User: The target is the pentacotripeptide-repeat region of a PRORP domain-containing protein from fabids.

Target sequence: MVLNSMAEHGISPTMVHYACVVDLLGRTGHLNEGYDIIKNLPCKPSMSILESLLGACSAHGNVELAEKLCGMMIETDPEKAGPYVMLSNIYNASERWIDAGRVRSNLEGRELRKDPGFSALLVD

Starting nanobody, numbered sequentially: EVQLLESGGGLVQAGDSLRLSCAASGRTFSTGTRGWFRQAPGKEREFVAAINWILGITYYADSVKGRFTISRDNAKNTVYLQMNSLKPEDTAIYYCAARGTGRGISIYDPADYAYWGQGTQVTVSS

The two are predicted to dock like this:
């Protein structure tokens, strides 16, 4: 509703329209259909579209699709913690402890590199 | 600048396996996705598989899922494509590709890959 009216304010209606459709498909459990829309977008998907479907994947326990979305988001901004945290949580919920640990270790290493004292922490 | 060198192609029979390798040299891209594309005669280059370098997350074309496995060796800066249960339809020139720095979300689109190898021929006879 609010998103659908954004075209009247000079915002691209196509991307807003696709975001609304992906969000609806995610909430109703049509996750692969939502991903197909993302794959076939006429321009690169926004982070918000990816985040919306990723949240739906978490809610529905779709680990495979969550992995793909997280990979795309990390390609865009590897320093953003959200995708790593979400993926780790999804792995833990699926009892994939080793995978969850790997993702959390990667995130911890990146956050330590951003800390002014991170060079002392890179020993291991 | 990245240079990509494919190896491992050849002539095999249907049902056989092959392992392709793609070694990267030059400037290192620690976060860039690496992928494999293929081009059969008279067809457009199509996506085969890709791997996210940071977390090892893999992507596959539907036509190869379950038969092909992409993997990486960080120490050798090398990506591999294990191709099992090969079919005559898999006959193509296989290209290794790497995404450049900057934005790029579409894993599947060859236009979003900045660096390409020269290709290696895979021929599968019946």
């Amino acid at each position: 509703m609010v998103l659908n009216s954004m075209a009247e304010h000079g915002i691209s209606p196509t991307m807003v329209h696709y975001a609304c459709v992906v969000d609806l498909l995610g909430r109703t459990g049509h996750l692969n259909e939502g991903y197909d829309i993302i794959k076939n977008l006429p321009c690169k998907p926004s982070m918000s579209i990816l985040e919306s479907l990723l949240g739906a994947c978490s809610a529905h326990g779709n680990v495979e699709l969550a992995e793909k979305l997280c990979g795309m988001m990390i390609e865009t901004d590897p320093e953003k913690a959200g995708p790593y945290v979400m993926l780790s949580n999804i792995y833990n919920a699926s009892e994939r402890w080793i995978d969850a640990g790997r993702v959390r270790s990667n995130l911890e290493g990146r956050e330590l590199r951003k800390d002014p004292g991170f060079s002392a922490l890179l020993v291991d | 600048e990245v240079q990509l060198l494919e190896s491992g192609g050849g002539l095999v029979q249907a049902g056989d396996s092959l392992r392709l390798s793609c070694a990267a040299s030059g400037r290192t891209f620690s976060t860039g996705t690496r992928g494999w594309f293929r081009q059969a005669p008279g067809k457009e280059r199509e996506f085969v598989a890709a791997i996210n370098w940071i977390l090892g997350i893999t992507y596959y074309a539907d036509s190869v899922k379950g038969r092909f496995t992409i993997s990486r060796d960080n120490a050798k800066n090398t990506v591999y494509l294990q191709m099992n249960s090969l079919k005559p339809e898999d006959t193509a020139i296989y290209y290794c590709a790497a995404r450049g720095t900057g934005r790029g979300i579409s894993i599947y689109d060859p236009a979003d890959y900045a660096y390409w190898g020269q290709g290696t021929q895979v021929t599968v006879s019946s």

All structures and binding effects here are computed predictions, not laboratory measurements.

The first round makes Ile54Gln in the binder's CDR2 and Ile105Gly in CDR3. Ile54 rests against target Ile74 and Arg110, and Ile105 against target Pro45, Leu50, Met72 and Thr76. Does the binder hold on any differently?

Advisor: Yes, it is predicted to hold on better, and this becomes the parent sequence. Gln54 and Gly105 make backbone hydrogen bonds with target Asn106 and Thr76, respectively. Shedding hydrophobic bulk may let the loops settle closer, though neither mutation is tested alone.

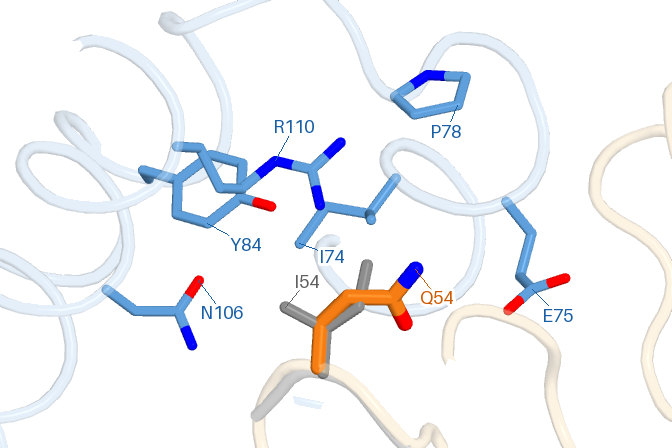
Ile54Gln near target Ile74, Asn106 and Arg110, with the old side chain gray, the new orange and target residues blue. These views use one predicted model apiece and draw its polar contacts as dashes; the discussion ignores those that don't recur across predictions.

User: Binder Tyr108 hydrogen-bonds to target Tyr35 and lies against Lys39, while binder Asp112 forms a salt bridge with target Lys44. Is Tyr108Phe with Asp112Ser favourable?

Advisor: It is predicted to be neutral, so the parent stays. Phe108 meets target Lys39 and Met72, and Ser112 has no steady partner. New contacts, including binder Thr58's backbone bond to target Lys68, may offset the lost polar links.

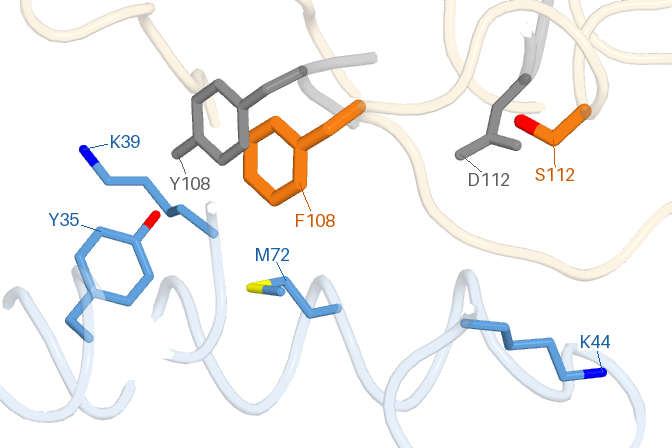
Tyr108Phe and Asp112Ser near target Tyr35, Lys39 and Lys44.

User: Binder Asn52 grazes target Gly71, Ile74 and Glu75; Leu55 nestles against target Ile74, Tyr84, Val103 and Asn106; Gly105 bonds to target Thr76. Would Asn52His, Leu55Asp and Gly105Tyr mature affinity?

Advisor: No, predicted affinity erodes sharply, and no reliable complex emerges. Putting a charge into Leu55's largely hydrophobic site is a plausible cause, but the other mutations may contribute.

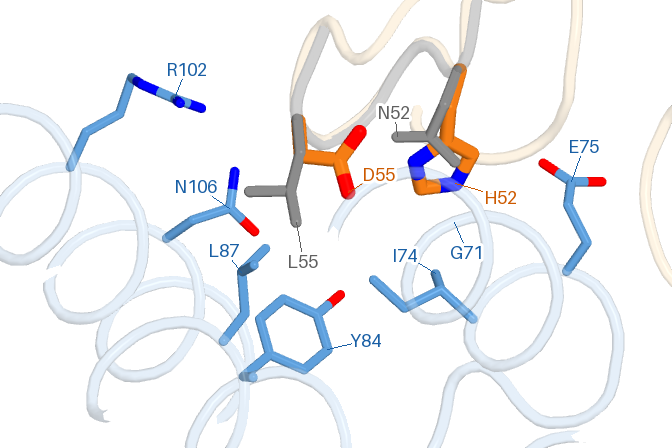
Leu55Asp and Asn52His overlaid on the parent's pose, near target Ile74, Glu75 and Tyr84.

User: Next come Thr58Asn, Gly105Pro and Asp112His. Binder Thr58 brushes target Lys68, while Gly105 and Asp112 link to target Thr76 and Lys44. Would this variant be preferred?

Advisor: No, the parent is predicted to bind far better; the variant finds no convincing placement. Proline restricts the backbone and lacks an amide hydrogen, which could disrupt the Thr76 bond, though its share is unknown.

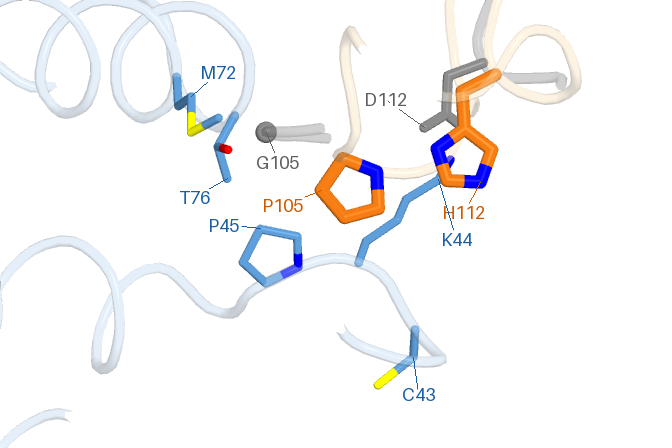
Gly105Pro and Asp112His overlaid on the parent's pose, near target Lys44 and Thr76.

User: Binder Tyr108 contacts target Tyr35 and Lys39. True or false: with Tyr108Trp alone, the binder no longer binds as well as the parent.

Advisor: True, it is predicted to bind less well. Trp108 lies against target Lys39 and Met72 and loses the Tyr35 hydrogen bond. Phenylalanine also lost that bond without a net penalty, so the larger ring may fit awkwardly in this parent.

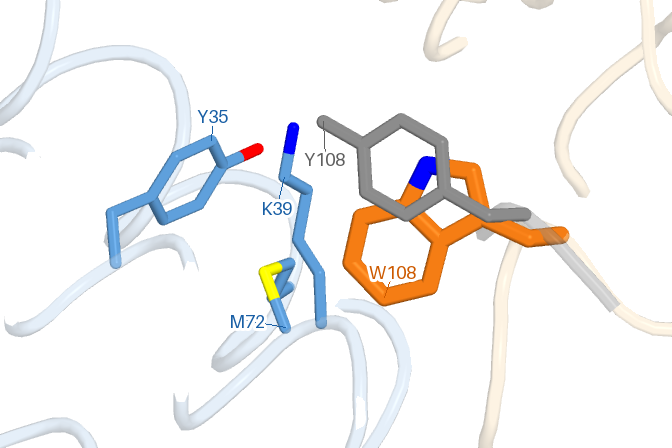
Tyr108Trp near target Tyr35, Lys39 and Met72.

User: Binder Asn52 sits at the edge of target Gly71, Ile74 and Glu75. Is Asn52Lys a stronger or weaker binder?

Advisor: Much weaker in the prediction, with no dependable binding mode. Although Glu75 offers an opposite charge, the space beside this target helix probably cannot accommodate a long, charged side chain.

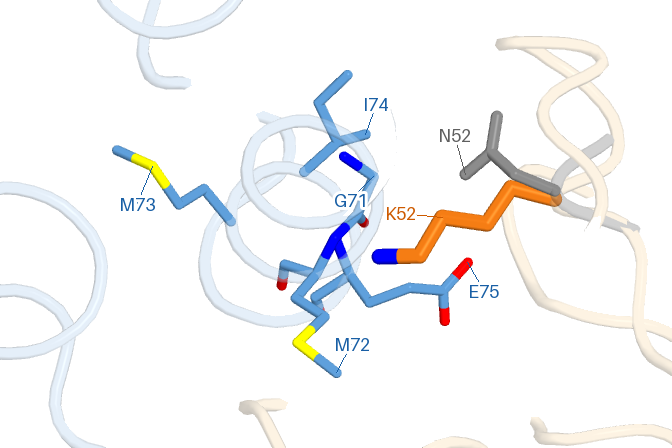
Asn52Lys overlaid on the parent's pose, near target Gly71 and Glu75.

User: Binder Gln54 has a backbone bond with target Asn106, and Tyr59 hydrogen-bonds to the backbone of target Lys68 and Met72. Do Gln54Asn and Tyr59Phe change the hold?

Advisor: Yes, the modelled hold weakens drastically, leaving no trustworthy complex. Phenylalanine lacks the hydroxyl that presumably anchors Tyr59 to the helix, although Gln54Asn could also matter.

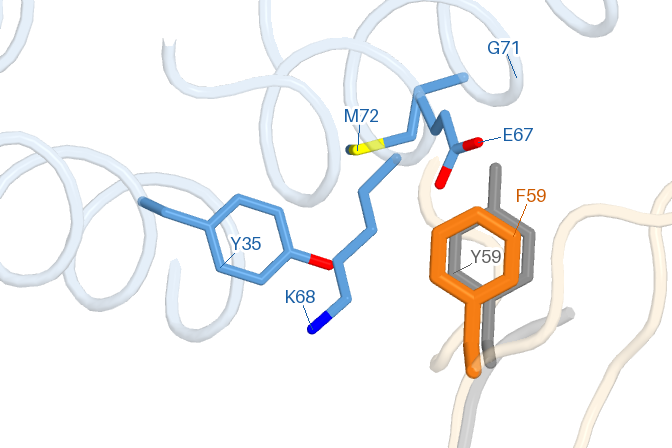
Tyr59Phe near target Lys68, Gly71 and Met72.

User: Binder Asn52 skims target Gly71, Ile74 and Glu75, and Leu55 covers the patch around target Ile74 and Val103. Is Asn52Ile with Leu55Gly favourable?

Advisor: No, it is predicted to be strongly unfavourable, without a settled pose. Glycine would leave that hydrophobic patch uncovered, but Ile52 may share the blame.

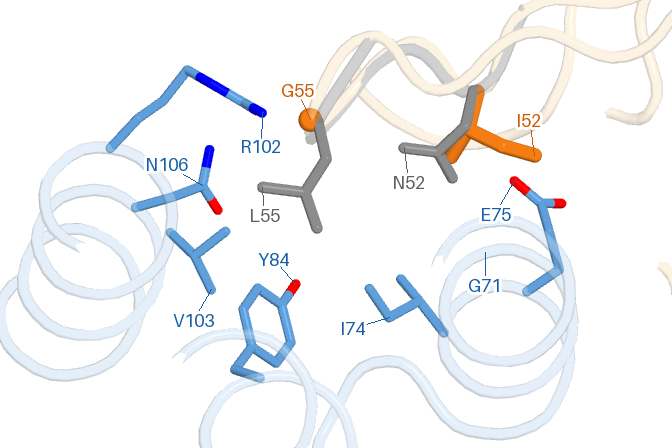
Leu55Gly and Asn52Ile overlaid on the parent's pose, near target Ile74, Glu75 and Val103.

User: Ile107, in the binder's CDR3, only brushes target Met72 and Glu75. Would Ile107Pro mature affinity?

Advisor: Yes, predicted affinity improves, and this becomes the parent sequence. Pro107 sits against target Met72. Its ring probably provides a compact hydrophobic contact while steadying the loop.

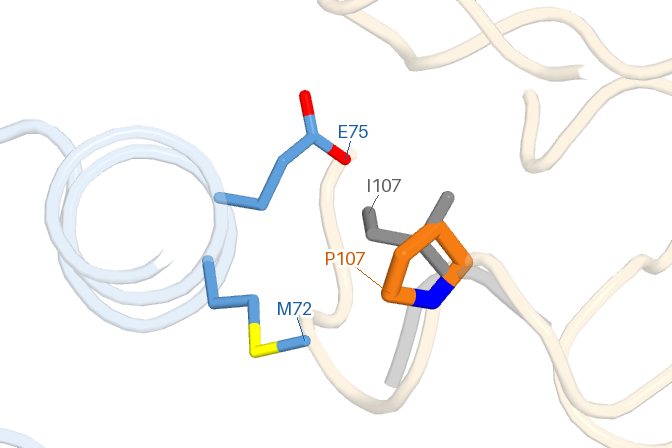
Ile107Pro near target Met72 and Glu75.

User: Binder Asn52 grazes target Gly71 and Glu75, while Gln54 touches target Ile74 and bonds with Asn106. Would Asn52Ile with Gln54Ile be preferred?

Advisor: No, the parent is predicted to bind better. Ile52 presses on target Gly71 and Glu75, and Ile54 keeps the Asn106 bond. However, binder Thr33 loses its backbone bond to target Glu75, and Leu55 leaves target Tyr84. Other contacts form, so the cause is unclear.

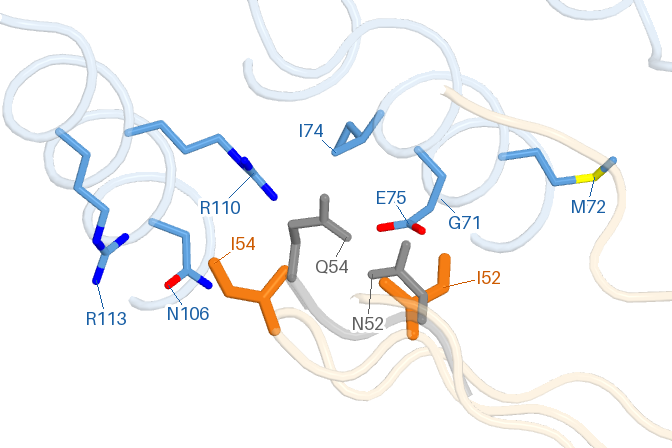
Gln54Ile and Asn52Ile near target Gly71, Glu75 and Asn106.

User: In the Pro107 parent, binder Tyr108 still contacts target Tyr35 and Lys39. True or false: with Tyr108Trp, it no longer binds as well.

Advisor: False; it is predicted to bind about as well, and the parent stays. Trp108 gives up the hydrogen bond but spans target Tyr35, Lys39 and Met72. Since the same mutation hurt earlier, Pro107 may help the loop accommodate it.

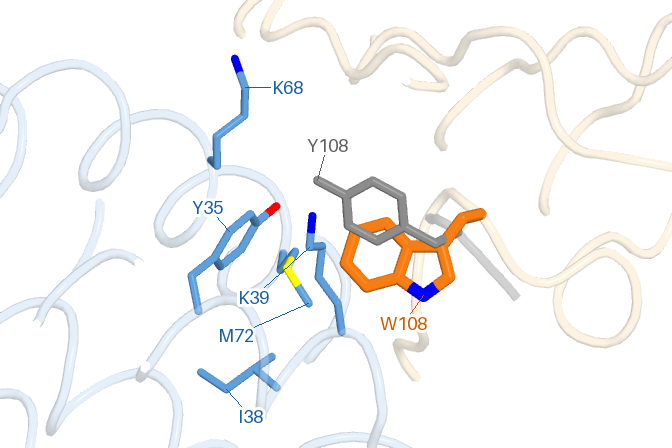
Tyr108Trp near target Tyr35, Ile38, Lys39 and Met72.

User: Binder Tyr59 bonds to the backbone of target Lys68 and Met72. Arg103 lightly touches target Lys44 and Glu75, and Ser106 target Lys39 and Pro45. Do Tyr59Arg, Arg103Leu and Ser106Glu make a stronger or weaker binder?

Advisor: A far weaker one by prediction, with no credible docking. Arginine would replace Tyr59's ring and hydroxyl with a positive charge near target Lys68, though the three effects cannot be separated.

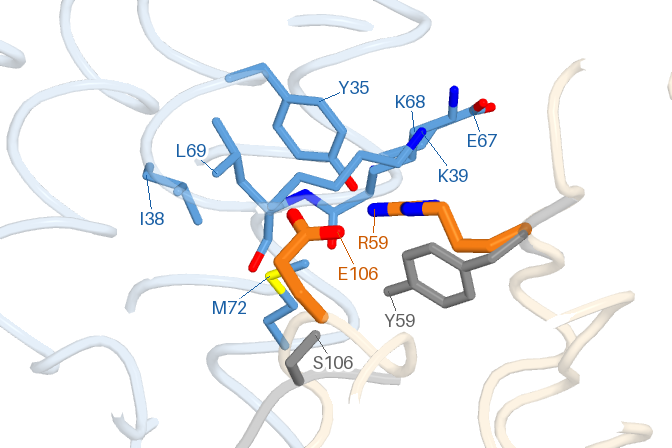
Tyr59Arg and Ser106Glu overlaid on the parent's pose, near target Lys39, Lys68 and Met72.

User: Thr31, in the binder's CDR1, makes only glancing contact with target Glu75. Does Thr31Arg change the hold?

Advisor: Not really; the predicted hold is much as before, so the parent stays. Arg31 merely brushes target Asp124, suggesting that this position is peripheral.

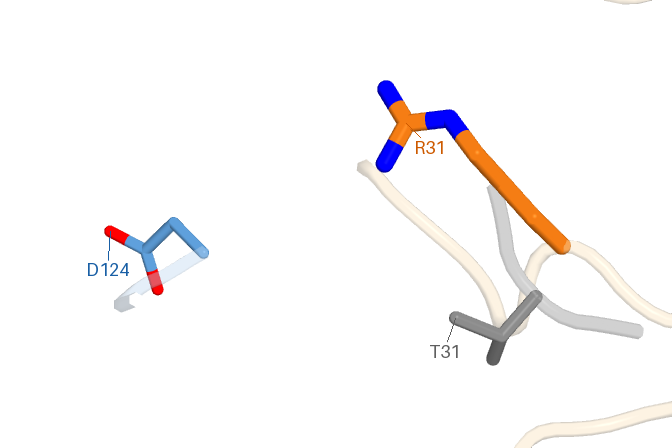
Thr31Arg near target Asp124.

User: Binder Gly32 grazes target Glu75, Asn52 grazes target Gly71 and Glu75, and Tyr108 contacts target Tyr35 and Lys39. Are Gly32Ala, Asn52Leu and Tyr108Trp favourable together?

Advisor: Yes, they are predicted to be favourable, and all three enter the parent sequence. Ala32 has no steady contact, Leu52 fits against target Gly71 and Glu75, and Trp108 against target Lys39 and Met72. Binder Ile57 also reaches target Leu87, Thr58 bonds to target Lys68, and Asp62 pairs with target Lys39. Tryptophan alone was neutral, so the gain probably involves the other mutations.

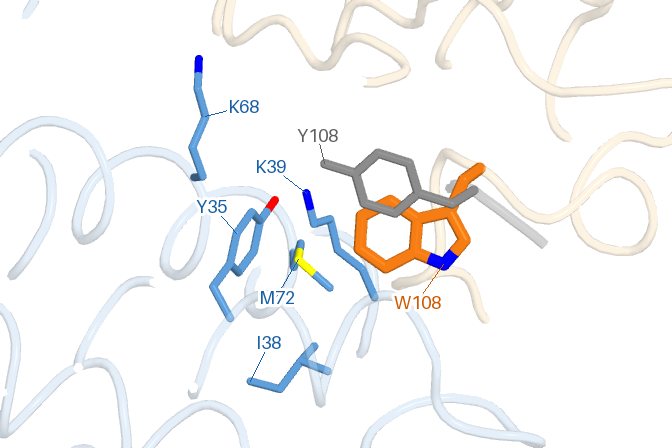
Tyr108Trp near target Tyr35, Lys39, Lys68 and Met72.

User: Binder Leu52 now rests on target Gly71 and Glu75. Would the reversal Leu52Asn mature affinity?

Advisor: No, predicted affinity erodes. Asn52 hydrogen-bonds to target Glu75, but binder Ile57 and Thr58 lose their links to target Leu87 and Lys68. This isolates a benefit of leucine, which plausibly fills the hollow over Gly71. Shape seems to matter too, since both Ile52 combinations fared worse.

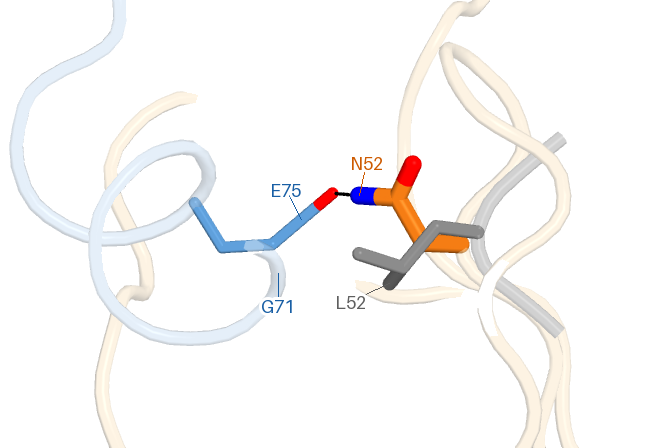
Leu52Asn near target Gly71 and Glu75.

User: Binder Arg103 has a backbone bond with target Lys44 and leans on Thr76. Gly105 skims target Pro45, Met72, Glu75 and Thr76, and Trp108 meets target Lys39 and Met72. Would Arg103Thr, Gly105Ile and Trp108Thr be preferred?

Advisor: No, the parent is predicted to bind far better, and the variant has no reliable pose. Shrinking two large side chains probably strips contact from CDR3. Ile105 was accommodated in the starting design, so its role is uncertain.

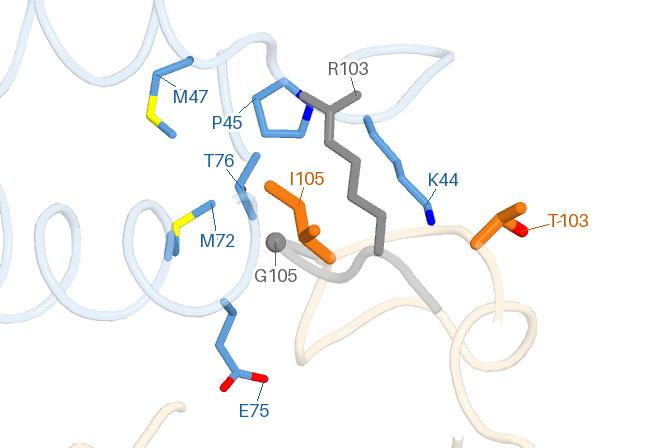
Gly105Ile and Arg103Thr overlaid on the parent's pose, near target Lys44, Pro45 and Thr76.

User: Binder Thr33 hydrogen-bonds to target Glu75, Gln54 brushes target Arg102 and Asn106, and Arg103 contacts target Lys44 and Thr76. True or false: with Thr33Arg, Gln54Tyr and Arg103Leu, it no longer binds as well.

Advisor: True, it is predicted to bind far less well, with no convincing complex. Arginine may be too long to reproduce Thr33's bond, and every variant replacing Arg103 has fared badly, though always alongside other mutations.

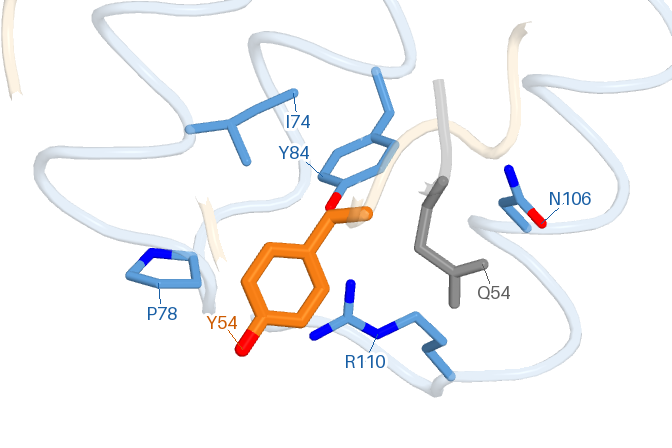
Gln54Tyr near target Ile74, Asn106 and Arg110.

User: Binder Ala32 has no steady partner, Gln54 brushes target Arg102 and Asn106, and Trp108 lies against target Lys39 and Met72. Do Ala32Val, Gln54Ile and Trp108Tyr give a stronger or weaker binder?

Advisor: A much weaker one, as modelled. Val32 grazes target Glu75, Ile54 touches target Asn106, and Tyr108 regains the bond to target Tyr35. Meanwhile binder Leu55 and Ile57 lose target Ile74 and Leu87, hinting that CDR2 shifts. The contacts do not fully explain so large a drop.

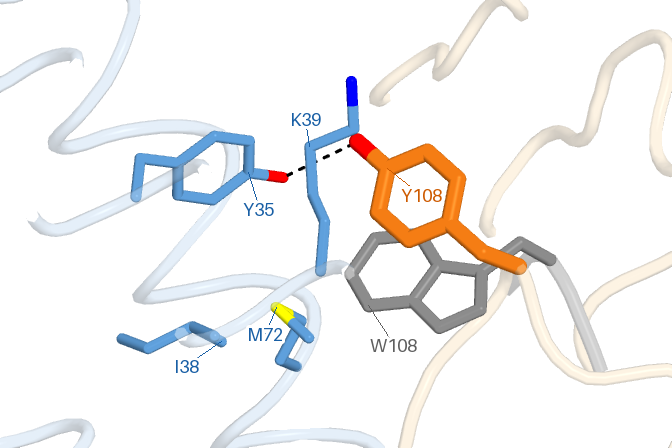
Trp108Tyr near target Tyr35, Ile38 and Lys39.

User: Which design comes out best, and what does this target want?

Advisor: The best carries Gly32Ala, Asn52Leu, Ile54Gln, Ile105Gly, Ile107Pro and Tyr108Trp. It is predicted to bind far better than the start, with a confidently modelled interface.

Final sequence: EVQLLESGGGLVQAGDSLRLSCAASGRTFSTATRGWFRQAPGKEREFVAAILWQLGITYYADSVKGRFTISRDNAKNTVYLQMNSLKPEDTAIYYCAARGTGRGGSPWDPADYAYWGQGTQVTVSS

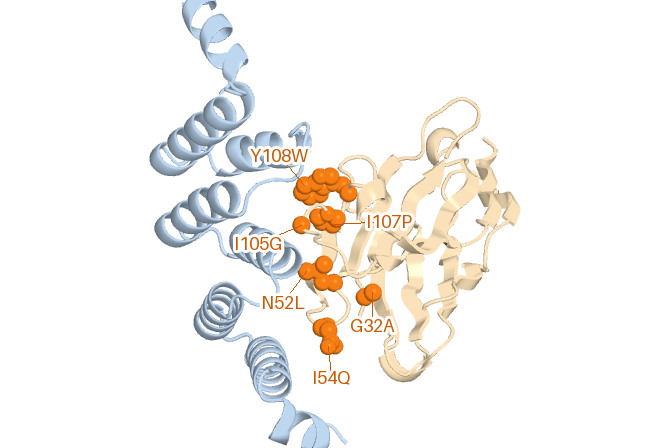
The final complex, with the target pale blue, the binder pale orange and changed side chains as orange spheres.

The predictions favour a hydrophobic CDR2 face: binder Leu52 over target Gly71, Leu55 against target Ile74 and Val103, and Ile57 reaching target Leu87. Beside them, binder Tyr59 bonds to the backbone of target Lys68 and Met72. Target Glu75 is the polar hub, engaged by binder Thr33, Arg99 and the Gly104 backbone, while binder Asp62 and Asp112 pair with target Lys39 and Lys44.

In CDR3 they favour proline at 107 and an aromatic ring at 108, with the best ring depending on its surroundings. Gln54 and Gly105 are supported as a pair.

The predictions argue most directly against lysine at binder position 52, and against asparagine there once the other gains are in place. Replacing Leu55, Tyr59, Arg103 or Gly105 also looks risky, although that evidence comes only from combined mutations.